# Designing a minibinder against a DUF5615 protein

The target was a bacterial DUF5615 domain-containing protein, or possibly one domain of it. Its site combined a charged helix with loops offering nonpolar side chains and exposed backbone.

Target sequence: MIVLDHNIPEDQAEQLRRRRTHFRQIGFEVGRPEWDDQQEILRFLHATKQITFFTRDLGFFRAPLRHANYCLVVLTVPVLETAHYVSKLLRHPHFNTRAKRNGKVMKVSTKNINFWEIGRQRQSTARW

Starting minibinder, 87 residues: LSRSKLEVYEVFARLARRKGYDHVAEFLRREFEAAPDNPDLFRRLAAAAERFEAGGDAIPEVESLFDELGLPKARRIMVQLLYRIRA

Folding the sequences together gives this model.
Amino acid sequence: MIVLDHNIPEDQAEQLRRRRTHFRQIGFEVGRPEWDDQQEILRFLHATKQITFFTRDLGFFRAPLRHANYCLVVLTVPVLETAHYVSKLLRHPHFNTRAKRNGKVMKVSTKNINFWEIGRQRQSTARW
Amino acid sequence: LSRSKLEVYEVFARLARRKGYDHVAEFLRREFEAAPDNPDLFRRLAAAAERFEAGGDAIPEVESLFDELGLPKARRIMVQLLYRIRA
Repeated sequence: MIVLDHNIPEDQAEQLRRRRTHFRQIGFEVGRPEWDDQQEILRFLHATKQITFFTRDLGFFRAPLRHANYCLVVLTVPVLETAHYVSKLLRHPHFNTRAKRNGKVMKVSTKNINFWEIGRQRQSTARW
Repeated sequence: LSRSKLEVYEVFARLARRKGYDHVAEFLRREFEAAPDNPDLFRRLAAAAERFEAGGDAIPEVESLFDELGLPKARRIMVQLLYRIRA
């Protein structure tokens, strides 16, 4: 299941809907509009399992946040390119299934994908 | 809630409840309670919400009115709500 943070703009969420990406968003289908606490979001992700979470908050790009139950994806691309890079990640050969994403904390930029994964101390890099 | 704020709240609450977003309506109620009283802006916002409910394109006007009210979080949540209702 795909979950968008509240900081993903609605025009980008609409582009994802037009691309037939099924998702839920913090404040509407998940949690409440008042949710802005990283720990509330992480507890939800841990309990629900099998979620790929997309955010623009760099505070989620931290190796200790890795967990087998979910994937964290921090988007550092220009805000107007958010939907394009969400779609691009979801079709990437190394990350195109939940099983391939689970256990990772990822930072997506226009140039590459940096990530930590369970069982590795060092950060890895994937090309687009 | 003042009378003008209540008019706006009732339209948005009706819209949110149809999609099962009662918690969004509750959030907006609290935002309107905290907002400065501006009867003309809230009346214009209620009218825009009613036009949207009737099938009109009112999202840009709602965005502009929330900008005038100075409620950036409520603005974001409201725009997201209206797009979900239209969908």

In the starting model, binder helices 2 and 5 surrounded target F28. Helix 2 followed the target loop toward P33 and E34, while helix 5 also reached E10 on the target helix. Nothing described here was measured: every structure and every effect on binding was computed.

Each round was built on, and compared with, the best design so far, called the current lead.

## Helix 5 beside target F28

Round 1 made R76T and Q80Y in helix 5, and predicted affinity decreased sharply. Binder Q80 had rested against target E10 and F28, while R76 only grazed target H6. The variant could not be placed reliably on the target, so its contacts offered no explanation.

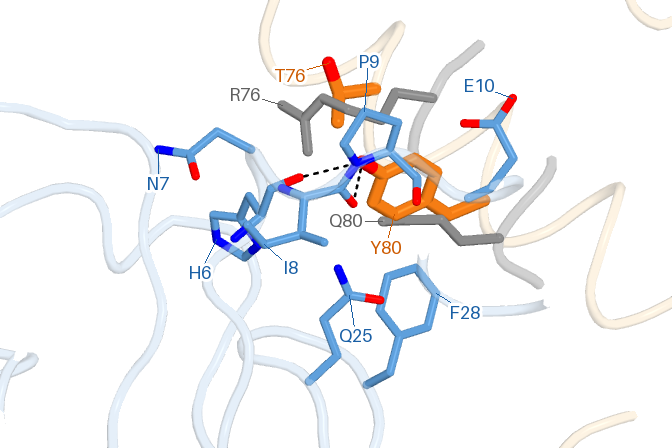
Q80Y and R76T near target H6, E10 and F28, with old side chains in gray, new ones in orange and target residues in blue. Each close-up shows one of several predicted models, with close polar atoms joined by dashes; a bond that most other predictions lack is treated as absent in the text.

Round 2 paired L41A with Q80R, leaving predicted affinity essentially unchanged. Position 41, in helix 3, had no lasting target contact with either side chain. The new arginine kept glutamine's packing, extended it to target H6 and Q25, and hydrogen-bonded to the backbone of target H6 and I8. Extra contacts thus brought no clear advantage, and the starting design remained the current lead.

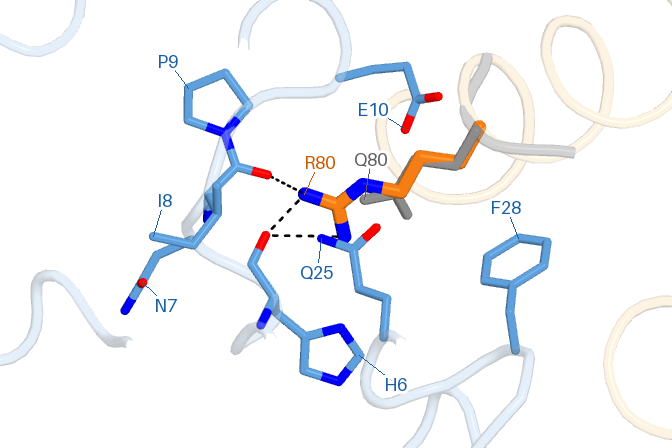
Q80R beside target H6, I8, E10, Q25 and F28.

With R76A and L81Y, the round 3 variant was predicted to bind far worse. Binder L81 had packed against target F28, where a bulkier tyrosine may have fitted poorly. No dependable arrangement emerged to confirm this, and losing R76 may also have mattered.

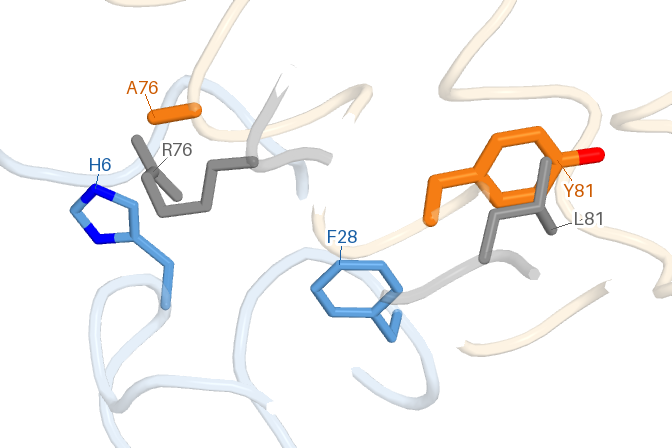
L81Y and R76A with target H6 and F28.

Round 4 introduced E26D in helix 2 and R84M in helix 5, with a large decrease in predicted affinity. Binder E26 had formed a salt bridge with target R32, and binder R84 with target E10 and E29. Aspartate has a shorter reach and methionine no charge, so both changes plausibly disturbed these pairings, although the new binding geometry was uncertain.

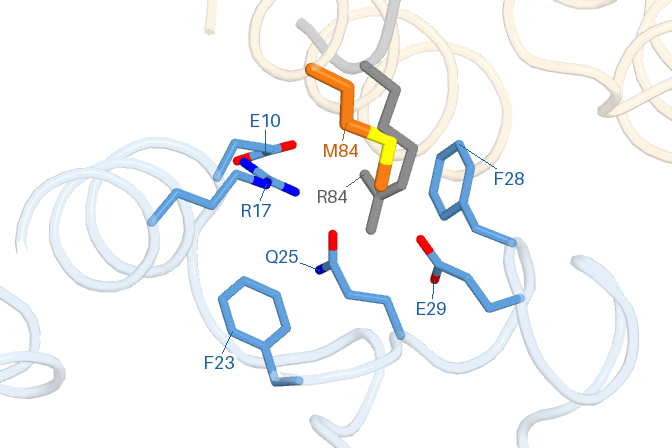
R84M among target E10, R17, Q25, F28 and E29.

## The flanks at target P33 and E10

Round 5 combined F27Y in helix 2 with E63R in helix 4, and the design was predicted to bind better. Tyrosine lay against target P33 and E34, as phenylalanine had. Position 63, previously out of contact, now formed a salt bridge with target E10, and so did binder R75, while binder R84 gave up its own. Replacing a negative charge with a positive one near E10 was a plausible benefit, though neither change was tested alone. Both entered the current lead.

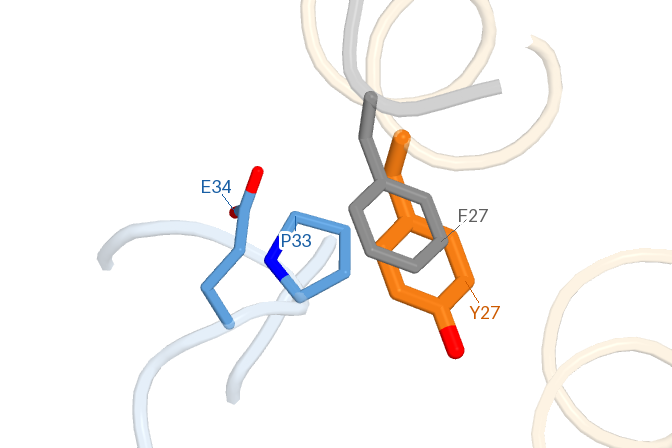
F27Y against target P33 and E34.

Round 6 tried the reversal Y27F together with Y83R in helix 5; predicted affinity fell steeply. The ring at 27 kept its packing partners, and position 83 went from lying against target E14 to forming a salt bridge with it. Elsewhere, binder K73 lost its hydrogen bond to the target P33 backbone, and binder R75 its pairing with target E10. These indirect losses may have outweighed the gains.

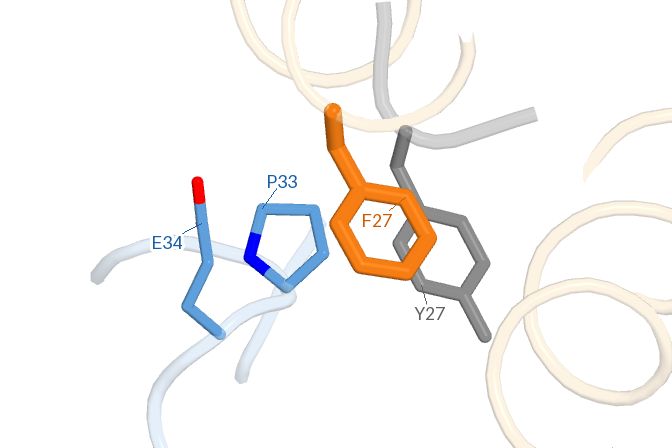
Y27F against target P33 and E34.

In round 7, R76V and R84V gave a design predicted to bind much worse. In the current lead, R76 packed against target E10, and R84 touched target F28 while pairing with target E29. Valine is short, uncharged and poorly suited to helices, any of which could have contributed, but the modelled complex was too uncertain to say.

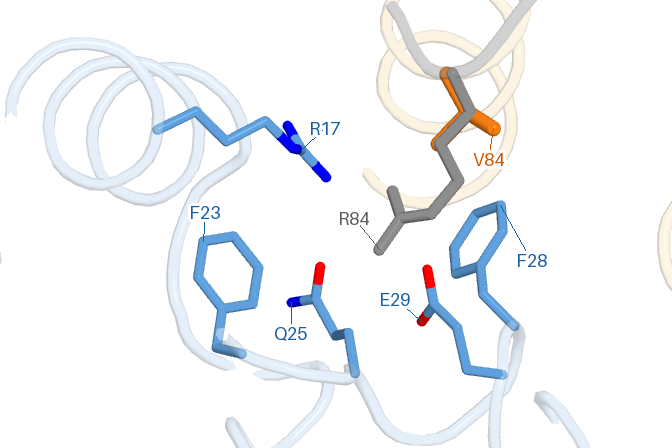
R84V near target R17, Q25, F28 and E29.

## The surface around target H6, F28 and P33

Round 8 brought I77F and Q80N into helix 5, and predicted affinity increased. Where isoleucine had touched only target F28, phenylalanine spread across target H6, G27, F28 and P33. Asparagine kept the packing against target E10 and F28 but lacked glutamine's hydrogen bond to target Q25. Binder R76 also gained a hydrogen bond to the target H6 backbone. The broad ring probably covered this surface better, though the gain belonged to the pair, and both were carried forward.

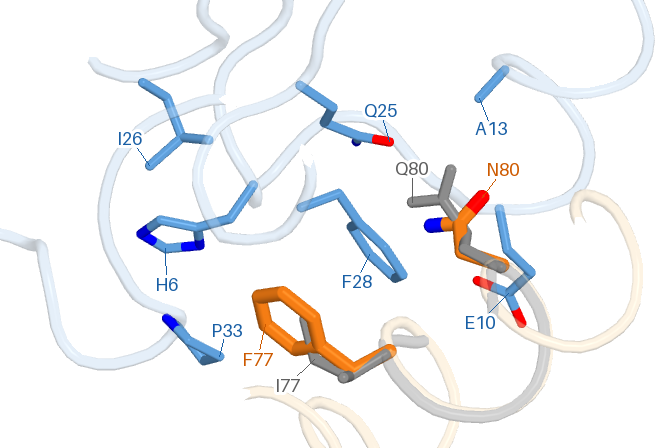
I77F and Q80N with target H6, E10, Q25, F28 and P33.

Round 9 tested R76E and F77L, which greatly decreased predicted affinity. Glutamate lost the bond to the target H6 backbone and only skimmed the surface, including the like-charged target E10. Leucine still reached target F28 and P33, but no longer H6 or G27. Both changes therefore appeared to loosen the hold around target H6.

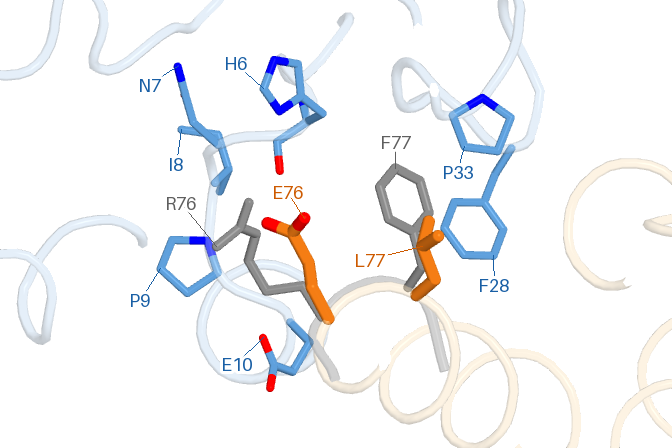
R76E and F77L near target H6, N7, E10, F28 and P33.

After R75N and R84Y in round 10, the design was predicted to bind far worse. Asparagine left target E10 without its salt bridge from position 75. Tyrosine preserved the hydrogen bond to target Q25 and the packing on target F28, but could not pair charges with target E29. Neutral side chains seemed poor substitutes opposite these glutamates.

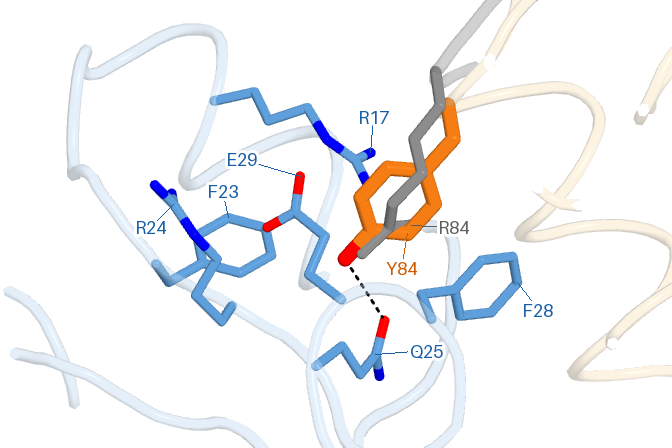
R84Y beside target R17, Q25, F28 and E29.

Round 11 made V24W in helix 2 and R63Y in helix 4, and predicted affinity dropped sharply. Tryptophan retained valine's contact with target F28, reached target P33 and bonded to the target G27 backbone. However, tyrosine made no lasting contact, and the salt bridges from binder positions 63 and 75 to target E10 vanished. Binder Y21 and H23 also lost hydrogen bonds, perhaps displaced by the larger neighbour.

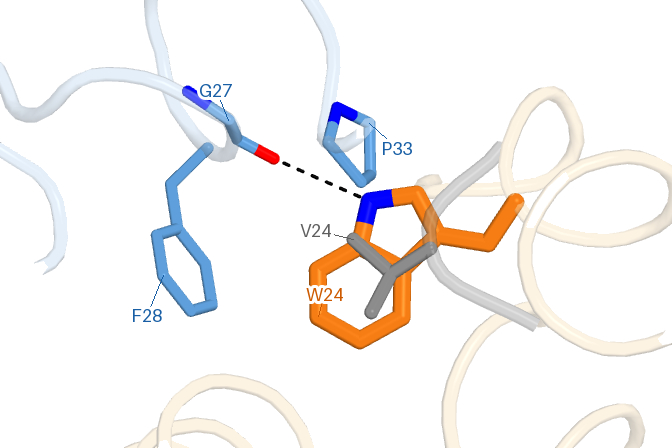
V24W with target G27, F28 and P33, the old binder superimposed on the new pose.

F77W and N80R followed in round 12, with a large decrease in predicted affinity. Tryptophan covered the same target residues as phenylalanine. Arginine bonded to the target H6 backbone and left target E10, which also lost its salt bridges to binder R63 and R75. Since R80 had been tolerated in round 2, the trouble may have been tryptophan itself or crowding between the enlarged side chains.

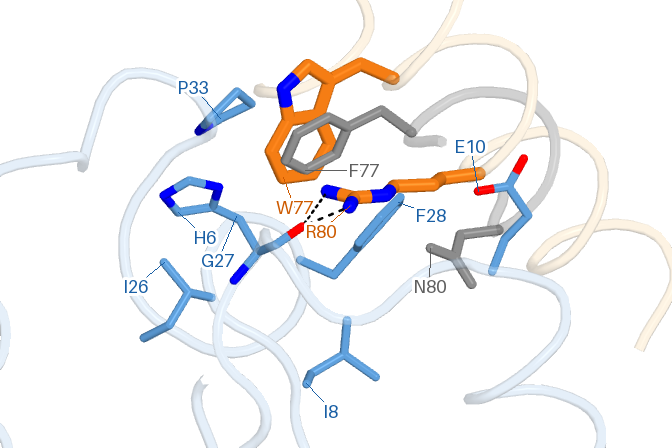
F77W and N80R among target H6, E10, G27, F28 and P33.

## Helix 2 and the target loop backbone

Round 13 paired H23W with R63H and was predicted to give much worse binding. Binder H23 had hydrogen-bonded to the backbone of target G27 and F28, a geometry tryptophan might not reproduce. Histidine at 63, being short and mostly neutral, was unlikely to replace arginine opposite target E10. Neither idea could be checked, because the variant had no trustworthy placement.

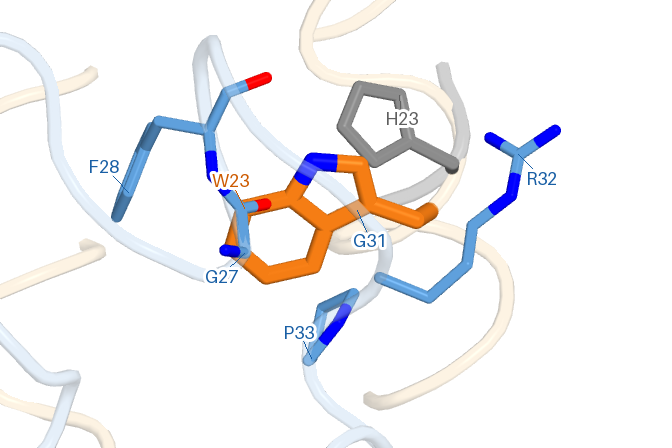
H23W near target G27, F28, R32 and P33, the variant superimposed on the earlier design's pose.

In round 14, H23Y and F77V also decreased predicted affinity greatly. Tyrosine leaned on target P33 without making histidine's backbone hydrogen bonds, and valine merely brushed target F28 and P33. The loop seemingly lost both polar anchoring and nonpolar cover.

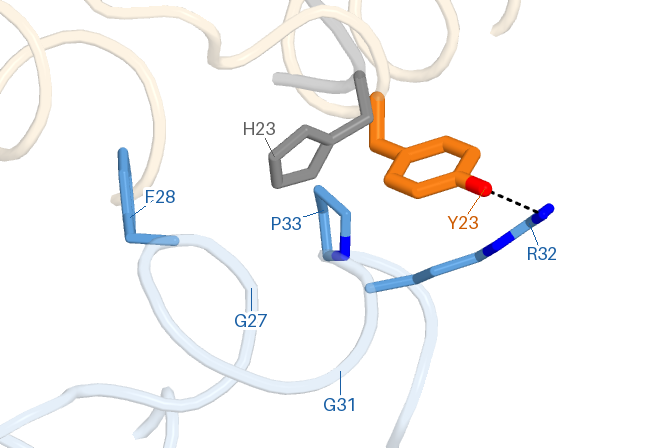
H23Y near target G27, F28, R32 and P33.

## Helix 4 and the edges of the interface

Round 15 placed G56E in a binder loop and V62A in helix 4, and the result was predicted to bind better. Neither position had a lasting target contact before or after, and binder L81 actually stopped packing against target F28. The contacts did not explain the gain; an effect on the binder's own fold was one possibility. Both changes joined the current lead.

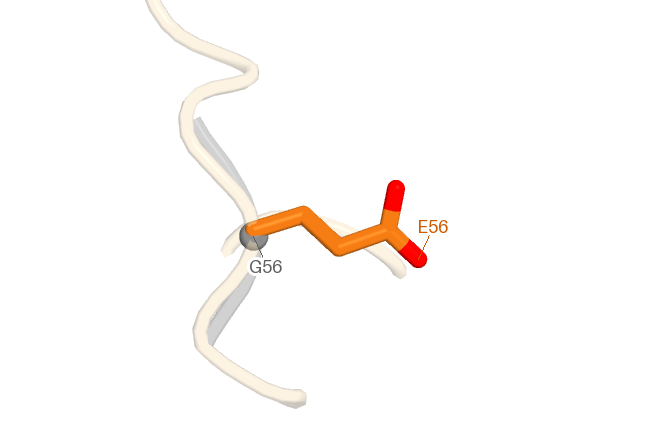
G56E, with no target residue near enough to draw.

Round 16 combined R63E with F77V, and predicted affinity decreased steeply. Glutamate put a negative charge beside target E10, and binder R75 lost its salt bridge there too. Valine kept only target P33 from phenylalanine's broad footprint. Repulsion and reduced packing probably both contributed.

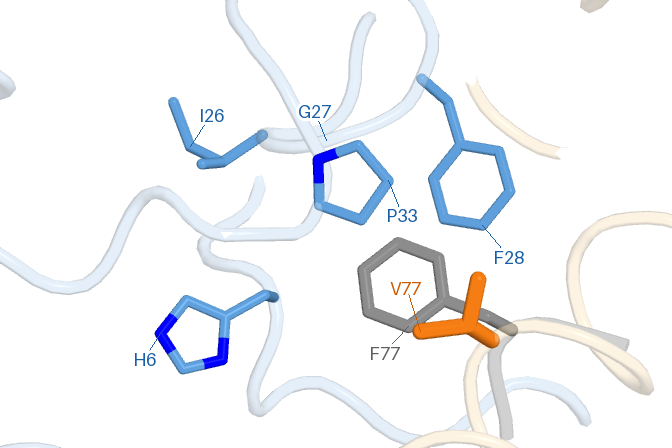
F77V with target H6, G27, F28 and P33.

The round 17 variant, carrying R30K in helix 2 and R84V in helix 5, was predicted to bind far worse. Lysine preserved the salt bridge with target E34, whereas valine lost target Q25, F28 and E29 and scarcely reached target R17. Position 84 was thus the likelier cause, and new hydrogen bonds from binder N80 to target R17 and Q25 apparently did not compensate.

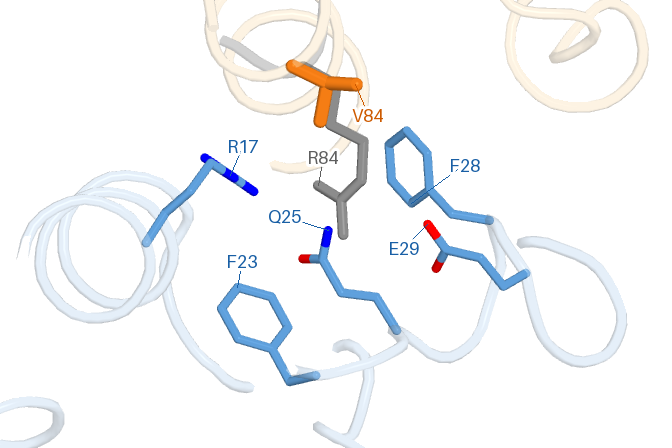
R84V beside target R17, Q25, F28 and E29.

For Y27W and A87I in round 18, predicted affinity decreased. Tryptophan lay against target P33 and E34 just as tyrosine had. At the binder's C-terminus, isoleucine lost alanine's faint contact with target R17. These small differences gave no clear reason for the decline.

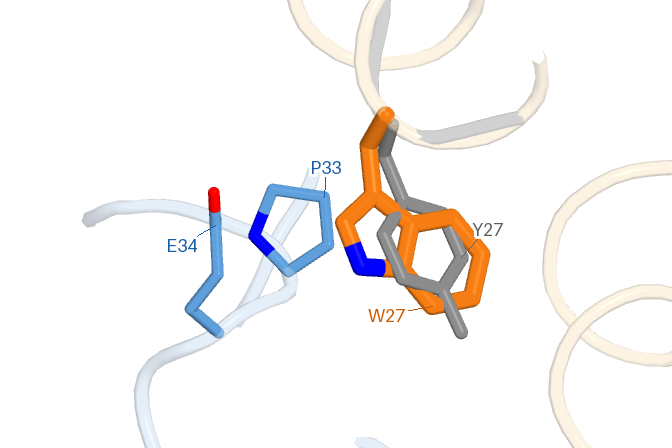
Y27W against target P33 and E34.

Round 19 made R63K and R84Y, and the design was predicted to bind worse. Lysine paired with target D11 instead of E10. Tyrosine stayed against target F28 but replaced the salt bridge to target E29 with a hydrogen bond, while binder Y21 lost its hold on that glutamate. Keeping a charge or a polar group was apparently not enough to replace these arginines.

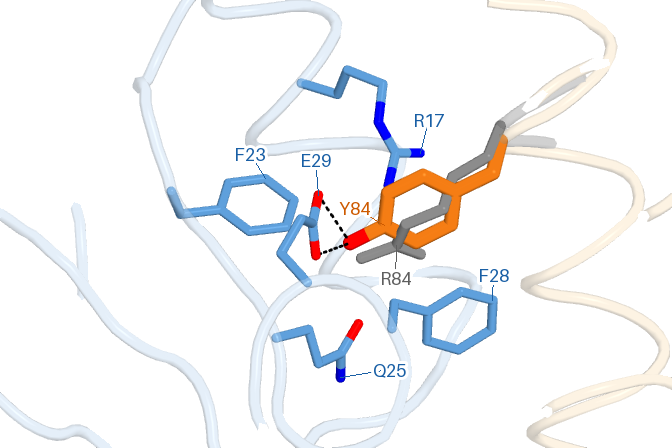
R84Y among target R17, Q25, F28 and E29.

## The whole interface

The best design overall came from round 15 and carried F27Y, G56E, V62A, E63R, I77F and Q80N. It was predicted to bind far better than the start, with a confidently modelled interface.

Final sequence: LSRSKLEVYEVFARLARRKGYDHVAEYLRREFEAAPDNPDLFRRLAAAAERFEAGEDAIPEARSLFDELGLPKARRFMVNLLYRIRA

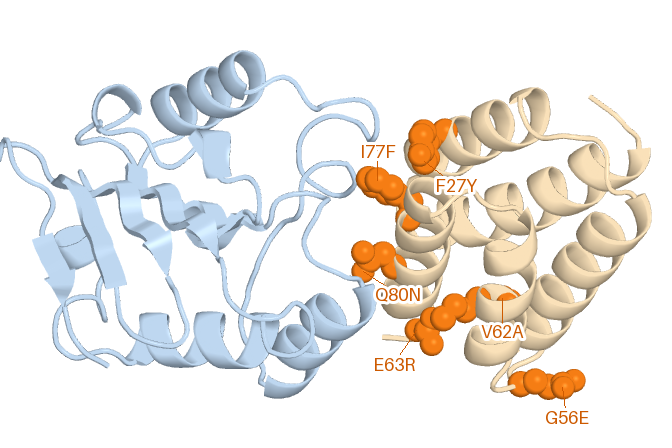
The whole final complex, with the target in pale blue, the binder in pale orange and side chains that differ from the start as orange spheres.

Because changes came in pairs, preferences at single positions remained inferences. At the centre, the predictions favored nonpolar cover for target F28 and P33, supplied by binder Y21, V24, Y27 and F77, with binder H23 hydrogen-bonding to the loop backbone. Phenylalanine at 77 alongside a compact asparagine at 80 fared best.

Around that centre, they favored long, positive side chains: binder R63 and R75 facing target E10, binder R84 facing target E29, and binder K73 and R76 reaching the target backbone at P33 and H6. They disfavored replacing the binder's arginines at 63, 75, 76 or 84, shrinking or enlarging F77, and putting larger rings at 23, 24, 80 or 81, or tryptophan at 27. New contacts that came at the expense of the salt bridges to target E10 consistently accompanied lower predicted affinity.